A phenylalanine set between a glutamate and an arginine was the landmark of this binding site, a ring that the binder approached with both a helix and its tail. The target was a DUF6966 domain-containing protein from the Terrabacteria group, possibly a single domain of it, and the binder was a 66-residue minibinder.

Target sequence: MDYYLQALQTMHYILNSQNDPNAWFENWVKWISKDITDWEFRQNTDHHIRAYGGMGSFNDLPQIRGGNGNYSIIFDLLRSFCYRFAHLYGKVNKPLDELEEEILHDICNADYQPYKVVNEQVTDYLRAGTLLKNIDVIR

Starting binder sequence: DLERAYELAFSIAAEYKAYYKANNGKPMTDEQLLALVKRVYREEGLSDEEAEEGLKLFKSMYSGID

A model of the two together, with the target as the first chain:
């Protein structure tokens, strides 16, 4: 399973797990559902790119909870990955797996890494194709 | 559990995608999709009632296939 699809599906799970009295996460669950479909069936990222514009965008979510605080950290890494992947896919002449690995490497080797241990575990599970299976064992 | 249900939804999507490609982008009917979901769930030892919930999850994860 490519990293982008795995990341979208895991974000869908995390959003769907939230206590959501104002339906903020539910609306984004529906948005990500279309992104998953667009990618898996059409290899298209345009709908996901549109999530990042303006006030109330995908970057303005309420506090994500769960996983002993780790769901917010995991979600932040996955969102950063998906943002970069969606903007580069089809724009660079590079095999899919090479593009995904370069983006993941760049995120995980940024100068500021306050959550390095969690991020390394997310990275390892992404590479193994088992992130969702292991979402609740990440420490 | 929810993680297992998501993994079954992934398996369902893979078979749906194969059908979609083999049929020139024609979506499954609701009857065809339900039959697929029931088969995948039965292969895991799960009931038809659990498969109905799996169908709801799949539709929550994959919208606008057609």
């Amino acid at each position: 399973m490519d990293y982008y699809l795995q990341a979208l599906q895991t974000m869908h799970y995390i959003l769907n797990s939230q206590n959501d009295p104002n339906a903020w996460f539910e609306n984004w669950v529906k948005w990500i559902s279309k992104d998953i479909t667009d990618w898996e069936f059409r290899q298209n990222t345009d709908h996901h790119i549109r999530a990042y514009g303006g006030m109330g965008s995908f970057n303005d979510l309420p506090q994500i909870r769960g996983g002993n605080g780790n769901y917010s950290i995991i979600f932040d890494l996955l969102r950063s990955f998906c943002y970069r992947f969606a903007h580069l896919y089809g724009k660079v002449n590079k095999p899919l797996d090479e593009l995904e690995e370069e983006i993941l490497h760049d995120i995980c080797n940024a100068d500021y890494q306050p959550y390095k241990v969690v991020n390394e575990q997310v990275t390892d599970y992404l590479r193994a194709g088992t992130l969702l299976k292991n979402i609740d064992v990440i420490r | 559990d929810l993680e297992r249900a998501y993994e079954l939804a992934f398996s369902i999507a893979a078979e749906y995608k194969a059908y979609y490609k083999a049929n020139n982008g024609k979506p499954m009917t609701d009857e065809q999709l339900l039959a697929l979901v029931k088969r995948v769930y039965r292969e895991e030892g799960l009931s038809d009632e659990e498969a109905e919930e799996g169908l709801k999850l799949f539709k929550s994860m994959y919208s606008g296939i057609d």

The structures and binding effects described here all came from computation, and none is an experimental observation.

The binder's first helix ran from the target's Tyr13, Leu132 and Lys133 to that landmark, Phe41. The end of its third helix met the target's His12 and Ser33, and its C-terminal tail followed the target helix carrying Thr37 and Arg42. Each mutant was made from, and compared with, the best design so far, called the reference.

## E7M in the first helix

The binder's Glu7 lay against the target's Lys133 without forming a salt bridge. With methionine in its place, predicted binding was stronger, and E7M entered the reference.

Met7 only grazed Lys133, while the binder's Glu3 came to rest on that lysine. The contacts did little to explain the gain, though shedding an unpaired charge at the interface may have helped.

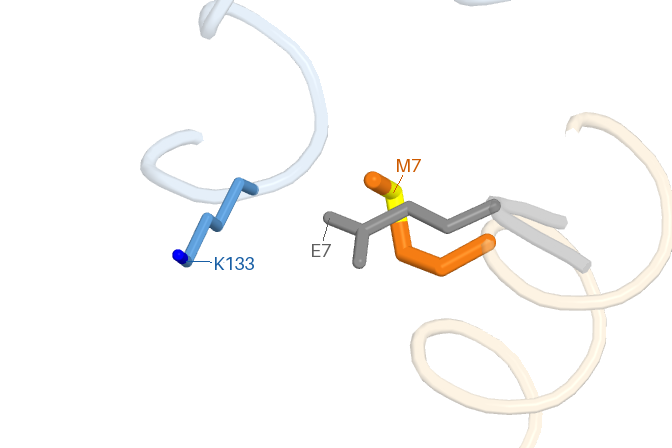
The E7M replacement beside the target's Lys133, with the old side chain in gray, the new one in orange and target residues in blue. Throughout, dashed lines are the polar contacts of just the one model drawn; the text goes by what most predictions agree on, which may be fewer bonds.

## Y62Q in the tail

The binder's Tyr62 hydrogen-bonded to the target's Gln9 and Glu40, packed against Ile36, Glu40 and Phe41, and made a backbone hydrogen bond to Ser33. Its replacement by glutamine was heavily disfavored by the calculation, and the tyrosine stayed.

The mutant could not be placed on the target with confidence. Glutamine can form hydrogen bonds, but it probably lacked the reach and broad face with which tyrosine linked separate target helices.

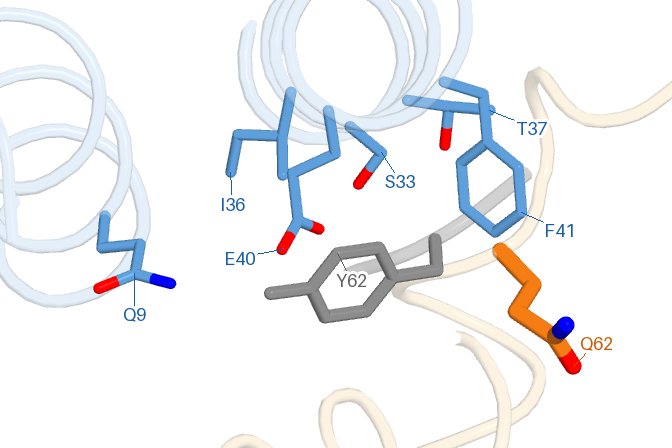
Y62Q with the target's Gln9, Ser33, Ile36, Thr37, Glu40 and Phe41.

## S60F in the third helix

Ser60 of the binder met the target through backbone hydrogen bonds to His12 and Ser33. The calculation favored phenylalanine here, so S60F joined E7M in the reference.

The new ring lay against the target's His12 and Val29, and the backbone bond to Ser33 survived. Hydrogen bonds were lost elsewhere, from the binder's Tyr6 to the His12 backbone and from the backbones of Met61 and Tyr62 to Ser33. Covering surface that serine was too small to reach apparently outweighed those losses.

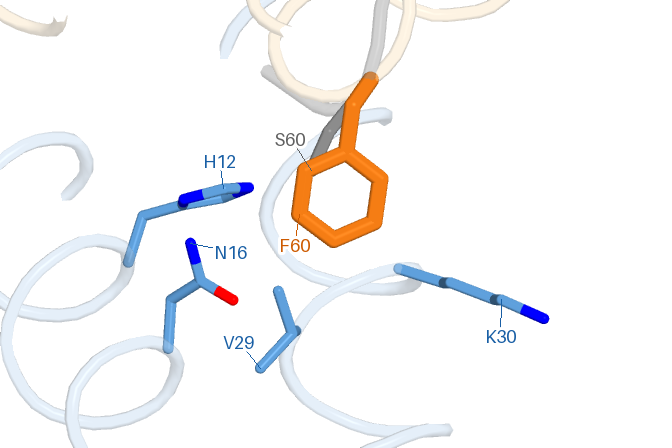
S60F with the target's His12, Asn16, Val29 and Lys30.

## I65E in the tail

The binder's Ile65 rested on the target's Thr37 and Phe41, while its backbone hydrogen-bonded to Arg42. Glutamate at this position made predicted binding much weaker and was not kept.

Glu65 formed a salt bridge with Arg42, and another appeared between the binder's Lys17 and the target's Glu40. However, the packing at position 65 vanished, along with the backbone bonds from binder residues 64 and 65 to Arg42. Ion pairs that must compete with water were probably poor compensation for the nonpolar cover on Phe41.

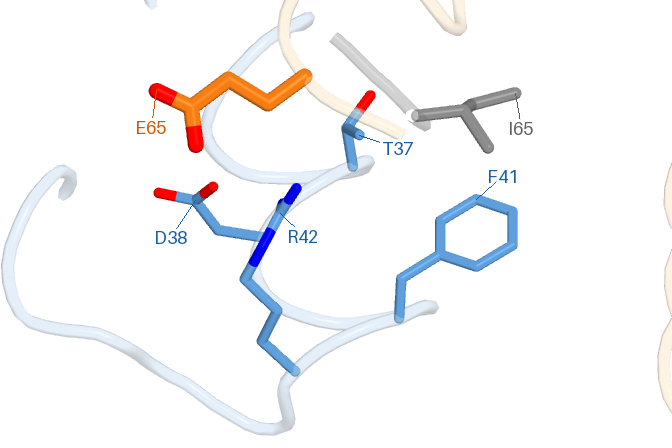
I65E with the target's Thr37, Asp38, Phe41 and Arg42.

## F10I in the first helix

Phe10 of the binder packed against the target's Gln9 and Leu132. When it became isoleucine, predicted binding was much stronger, and F10I was carried forward with the earlier two replacements.

Ile10 touched only Gln9. The binder's Met7 now settled against the target's Lys133, and its Tyr62 gave up the hydrogen bond to Glu40. These shifts did not readily explain so large a gain. Possibly the ring had been too bulky, and a smaller side chain let the helix seat better.

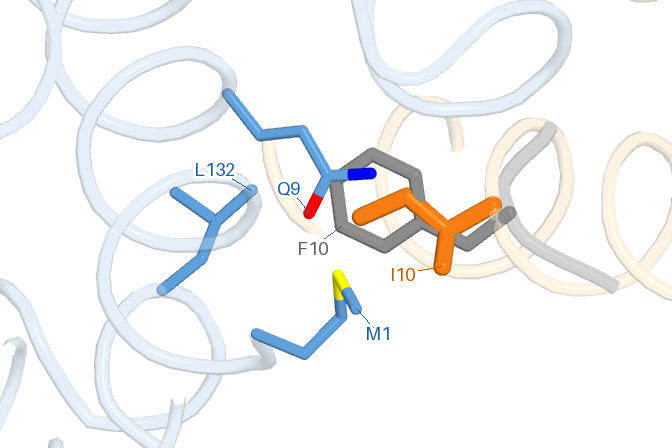
F10I with the target's Met1, Gln9 and Leu132.

## G64Q in the tail

The binder's Gly64 contributed a backbone hydrogen bond to the target's Arg42. Glutamine left predicted binding essentially unchanged, and the reference retained glycine.

Gln64 kept the same bond and added no contact. Because the interaction belonged to the main chain, a flexible polar side chain could presumably be accommodated at little cost.

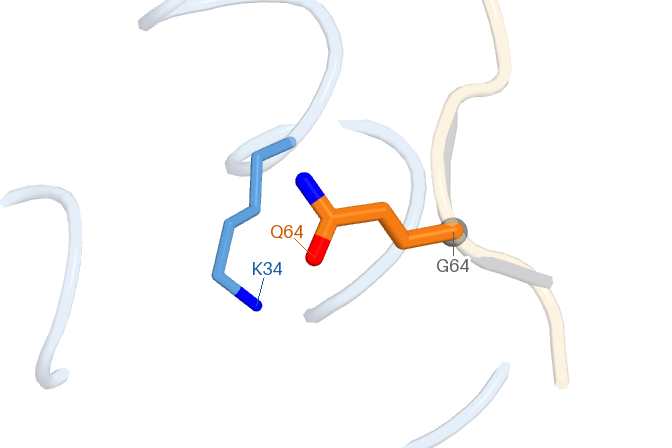
G64Q beside the target's Lys34.

## M61Q in the third helix

Met61 of the binder leaned on the target's His12. The calculation strongly disfavored glutamine, a polar residue of similar length, and methionine was kept.

Gln61 still touched His12 and added a hydrogen bond to the target's Gln9. The binder's Ile10 and Phe60 also reached the target's Met1 and Asn16, respectively. The added contacts gave no hint of the loss, but stripping water from an amide in a sheltered position may have cost more than the new bond returned.

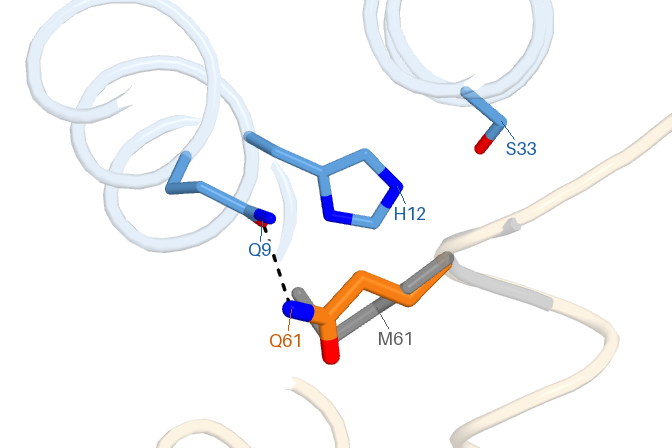
M61Q with the target's Gln9, His12 and Ser33.

## Y62E in the tail

In the current reference, the binder's Tyr62 hydrogen-bonded to the target's Gln9 and packed against Ile36. Predicted binding was far weaker with glutamate, which was discarded.

No reliable bound arrangement emerged. A negative charge near the target's Glu40 may have added a penalty, but neutral glutamine had also fared badly, pointing to loss of the aromatic side chain as the shared cause.

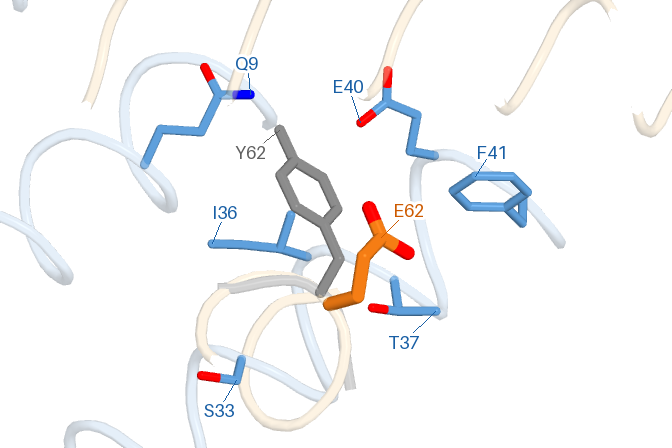
Y62E, overlaid on the earlier design's pose, with the target's Gln9, Ser33, Ile36, Thr37, Glu40 and Phe41.

## I10Y in the first helix

The binder's Ile10 was in contact with the target's Gln9. Tyrosine in its place was sharply disfavored by the calculation, so isoleucine remained.

Tyr10 touched the target's Met1, Gln9 and Leu132, and the binder's Tyr62 regained its bond to Glu40. Meanwhile, the binder's Glu3 and Met7 both lost contact with Lys133. Since phenylalanine had also done worse than isoleucine, an aromatic ring here probably propped the first helix away from its best fit.

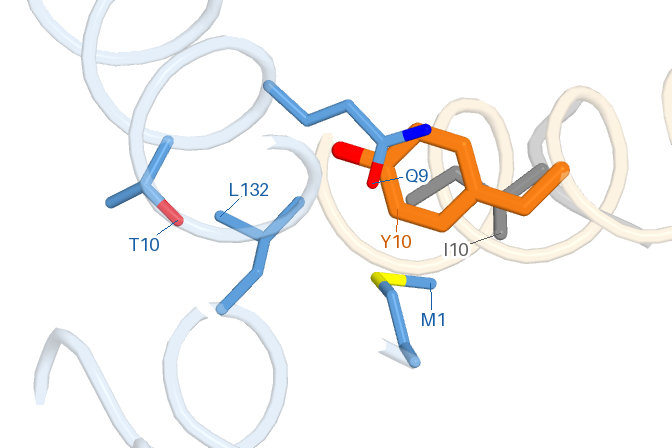
I10Y with the target's Met1, Gln9, Thr10 and Leu132.

## Y62T in the tail

Threonine, a short side chain with a hydroxyl, replaced the binder's Tyr62, which bonded to the target's Gln9 and lay against Ile36. The result was much weaker predicted binding, and the reference stood.

Thr62 made only a backbone hydrogen bond to the target's Thr37, and the binder's Glu3 left Lys133. A hydroxyl held so near the main chain evidently could not substitute for one at the tip of a ring.

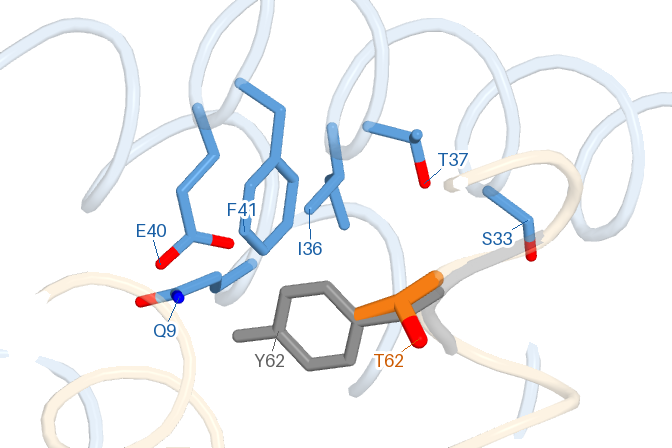
Y62T with the target's Gln9, Ser33, Ile36, Thr37, Glu40 and Phe41.

## S63P in the tail

The binder's Ser63 hydrogen-bonded to the backbone of the target's Lys34 and, through its own backbone, to Thr37. Proline was disfavored by a wide margin in the calculation and was not adopted.

Pro63 kept the Thr37 bond and packed on the target's Ser33, but the link to Lys34 disappeared. Proline has neither a hydroxyl nor a backbone NH to donate, and its rigid ring may also have strained the tail.

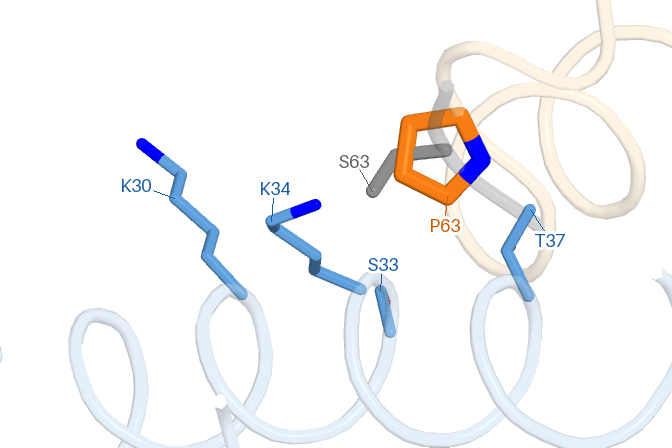
S63P with the target's Lys30, Ser33, Lys34 and Thr37.

## Y6L in the first helix

Tyr6 of the binder hydrogen-bonded to the target's His12 and Asn16 and packed against His12, Tyr13 and Leu132. Leucine gave far weaker predicted binding, leaving tyrosine in the reference.

Leu6 retained only the Tyr13 contact. Gains by binder residues 60 to 62, with the target's Asn16, Ile36 and Glu40, did not compensate. The site seemed to call for both a broad ring and a polar tip.

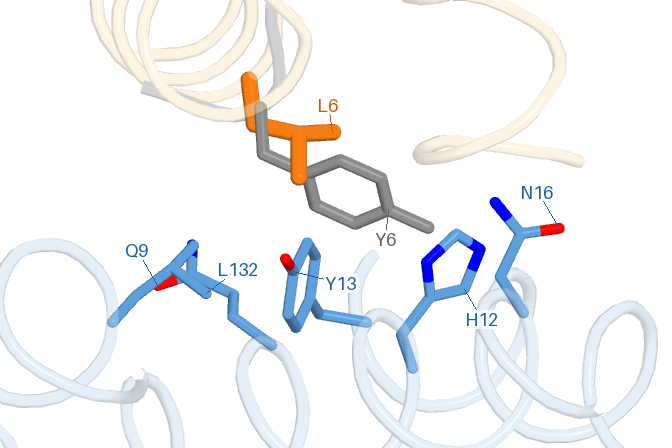
Y6L with the target's Gln9, His12, Tyr13, Asn16 and Leu132.

## Y16F in the first helix

The binder's Tyr16 packed against the target's Phe41. Removing its hydroxyl weakened predicted binding, and the replacement was dropped.

Phe16 still met Phe41, but the binder lost the Glu3 contact with Lys133 and the Ser63 bond to Lys34. The hydroxyl had made no hydrogen bond to the target, so its role was unclear and may have been indirect.

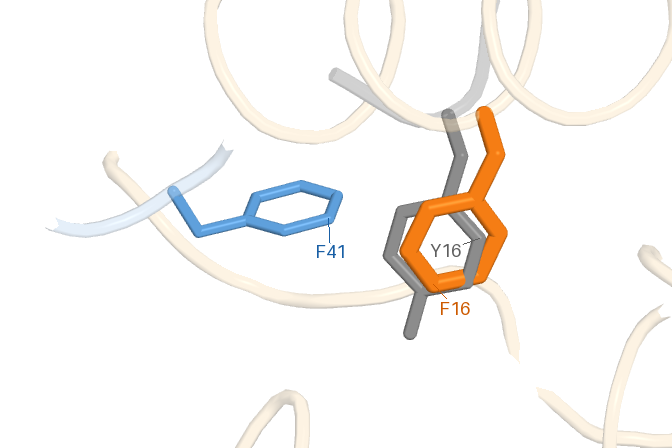
Y16F beside the target's Phe41.

## G64Y in the tail

Tyrosine replaced the binder's Gly64, whose backbone bonded to the target's Arg42. The calculation disfavored this mutant, and glycine stayed.

Tyr64 preserved that bond and packed on the target's Lys34, and the binder's Tyr6 regained its bond to the His12 backbone. However, the neighboring Ser63 lost its bond to Lys34. As glutamine had been tolerated, the likely difficulty was a bulky ring displacing the tail.

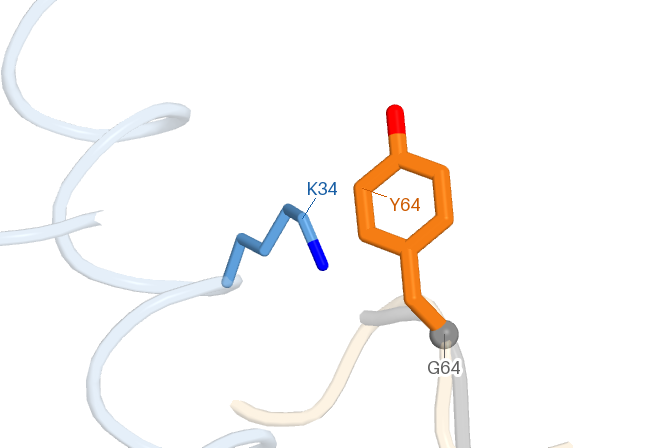
G64Y beside the target's Lys34.

## K17F in the first helix

Lys17 of the binder lay across the target's Glu40 and Phe41. Predicted binding was weaker with phenylalanine, which was not carried forward.

Phe17 touched the same residues, but the binder's Tyr16 left Phe41, Glu3 left Lys133, and Gly64 lost its bond to Arg42. A wholly nonpolar ring may have suited the acidic Glu40 poorly while crowding its neighbors around Phe41.

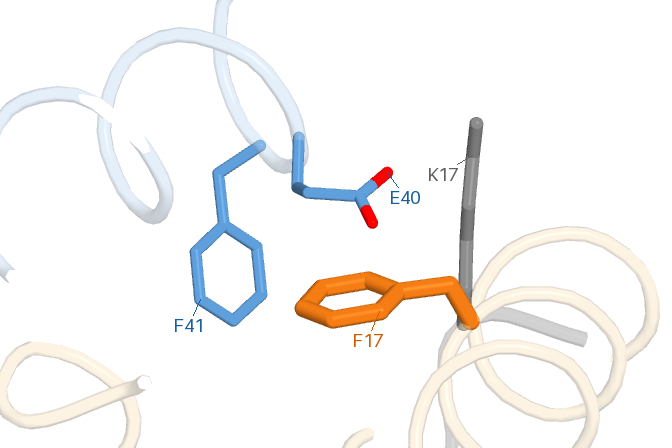
K17F with the target's Glu40 and Phe41.

## K17H in the first helix

The binder's Lys17, resting on the target's Glu40 and Phe41, was next replaced by histidine. The calculation showed no clear preference, and the reference kept lysine.

His17 packed on Phe41 and hydrogen-bonded to the Glu40 backbone. A smaller, polar ring could apparently serve both target residues, suggesting that polarity and fit mattered more than a full positive charge.

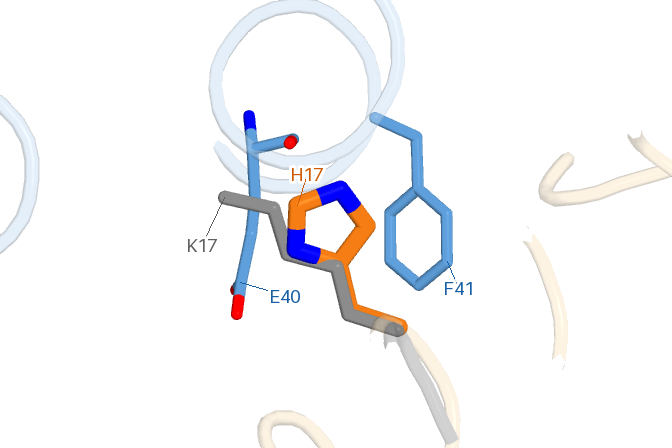
K17H with the target's Glu40 and Phe41.

## Y62M in the tail

Methionine, nonpolar and flexible, replaced the binder's Tyr62, the partner of the target's Gln9 and Ile36. This mutant was strongly disfavored by the calculation, and tyrosine was retained.

Met62 packed on the target's Thr37 and Phe41 instead. The binder's Phe60 reached Lys30, but its Ser63 lost the bonds to Lys34 and Thr37. Hydrophobicity alone seemed insufficient, and all four replacements at this position fitted the idea that tyrosine's ring and distant hydroxyl held the tail in register.

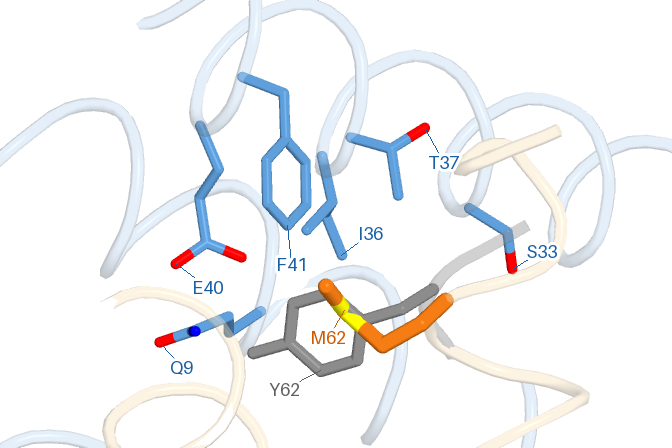
Y62M with the target's Gln9, Ser33, Ile36, Thr37, Glu40 and Phe41.

## What the target asked of a binder

The best design combined E7M, F10I and S60F. Its predicted binding was much stronger than that of the starting binder, and its interface was modelled with confidence.

Final binder sequence: DLERAYMLAISIAAEYKAYYKANNGKPMTDEQLLALVKRVYREEGLSDEEAEEGLKLFKFMYSGID

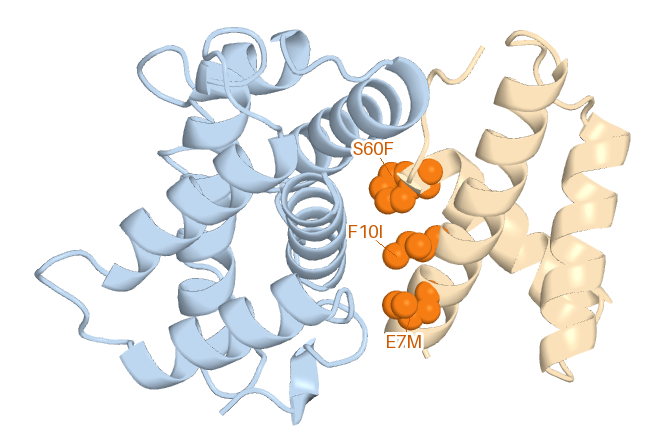
The final complex, with the target in pale blue, the binder in pale orange and side chains that differ from the start as orange spheres.

The predictions favored tyrosines at binder positions 6 and 62, each pairing ring packing with hydrogen bonding, the first at the target's His12 and Asn16 and the second at Gln9 and Ile36. Elsewhere they favored nonpolar side chains of suitable size: methionine at 7 near the target's Leu132 and Lys133, compact isoleucine at 10 against Gln9, phenylalanine at 60 over His12 and Val29, and methionine at 61 beside His12.

Around the target's Phe41, the calculation preferred isoleucine at binder position 65, tyrosine at 16, and lysine or histidine at 17. In the tail, it favored serine at 63 and glycine or glutamine at 64, with hydrogen bonds to the target's Lys34, Thr37 and Arg42 intact.

The predictions counted against losing any of these tyrosines, against large aromatic rings at 10, 17 and 64, and against proline at 63. They also disfavored trading the nonpolar residues at 61 and 65 for polar ones, even when that bought a new hydrogen bond or salt bridge.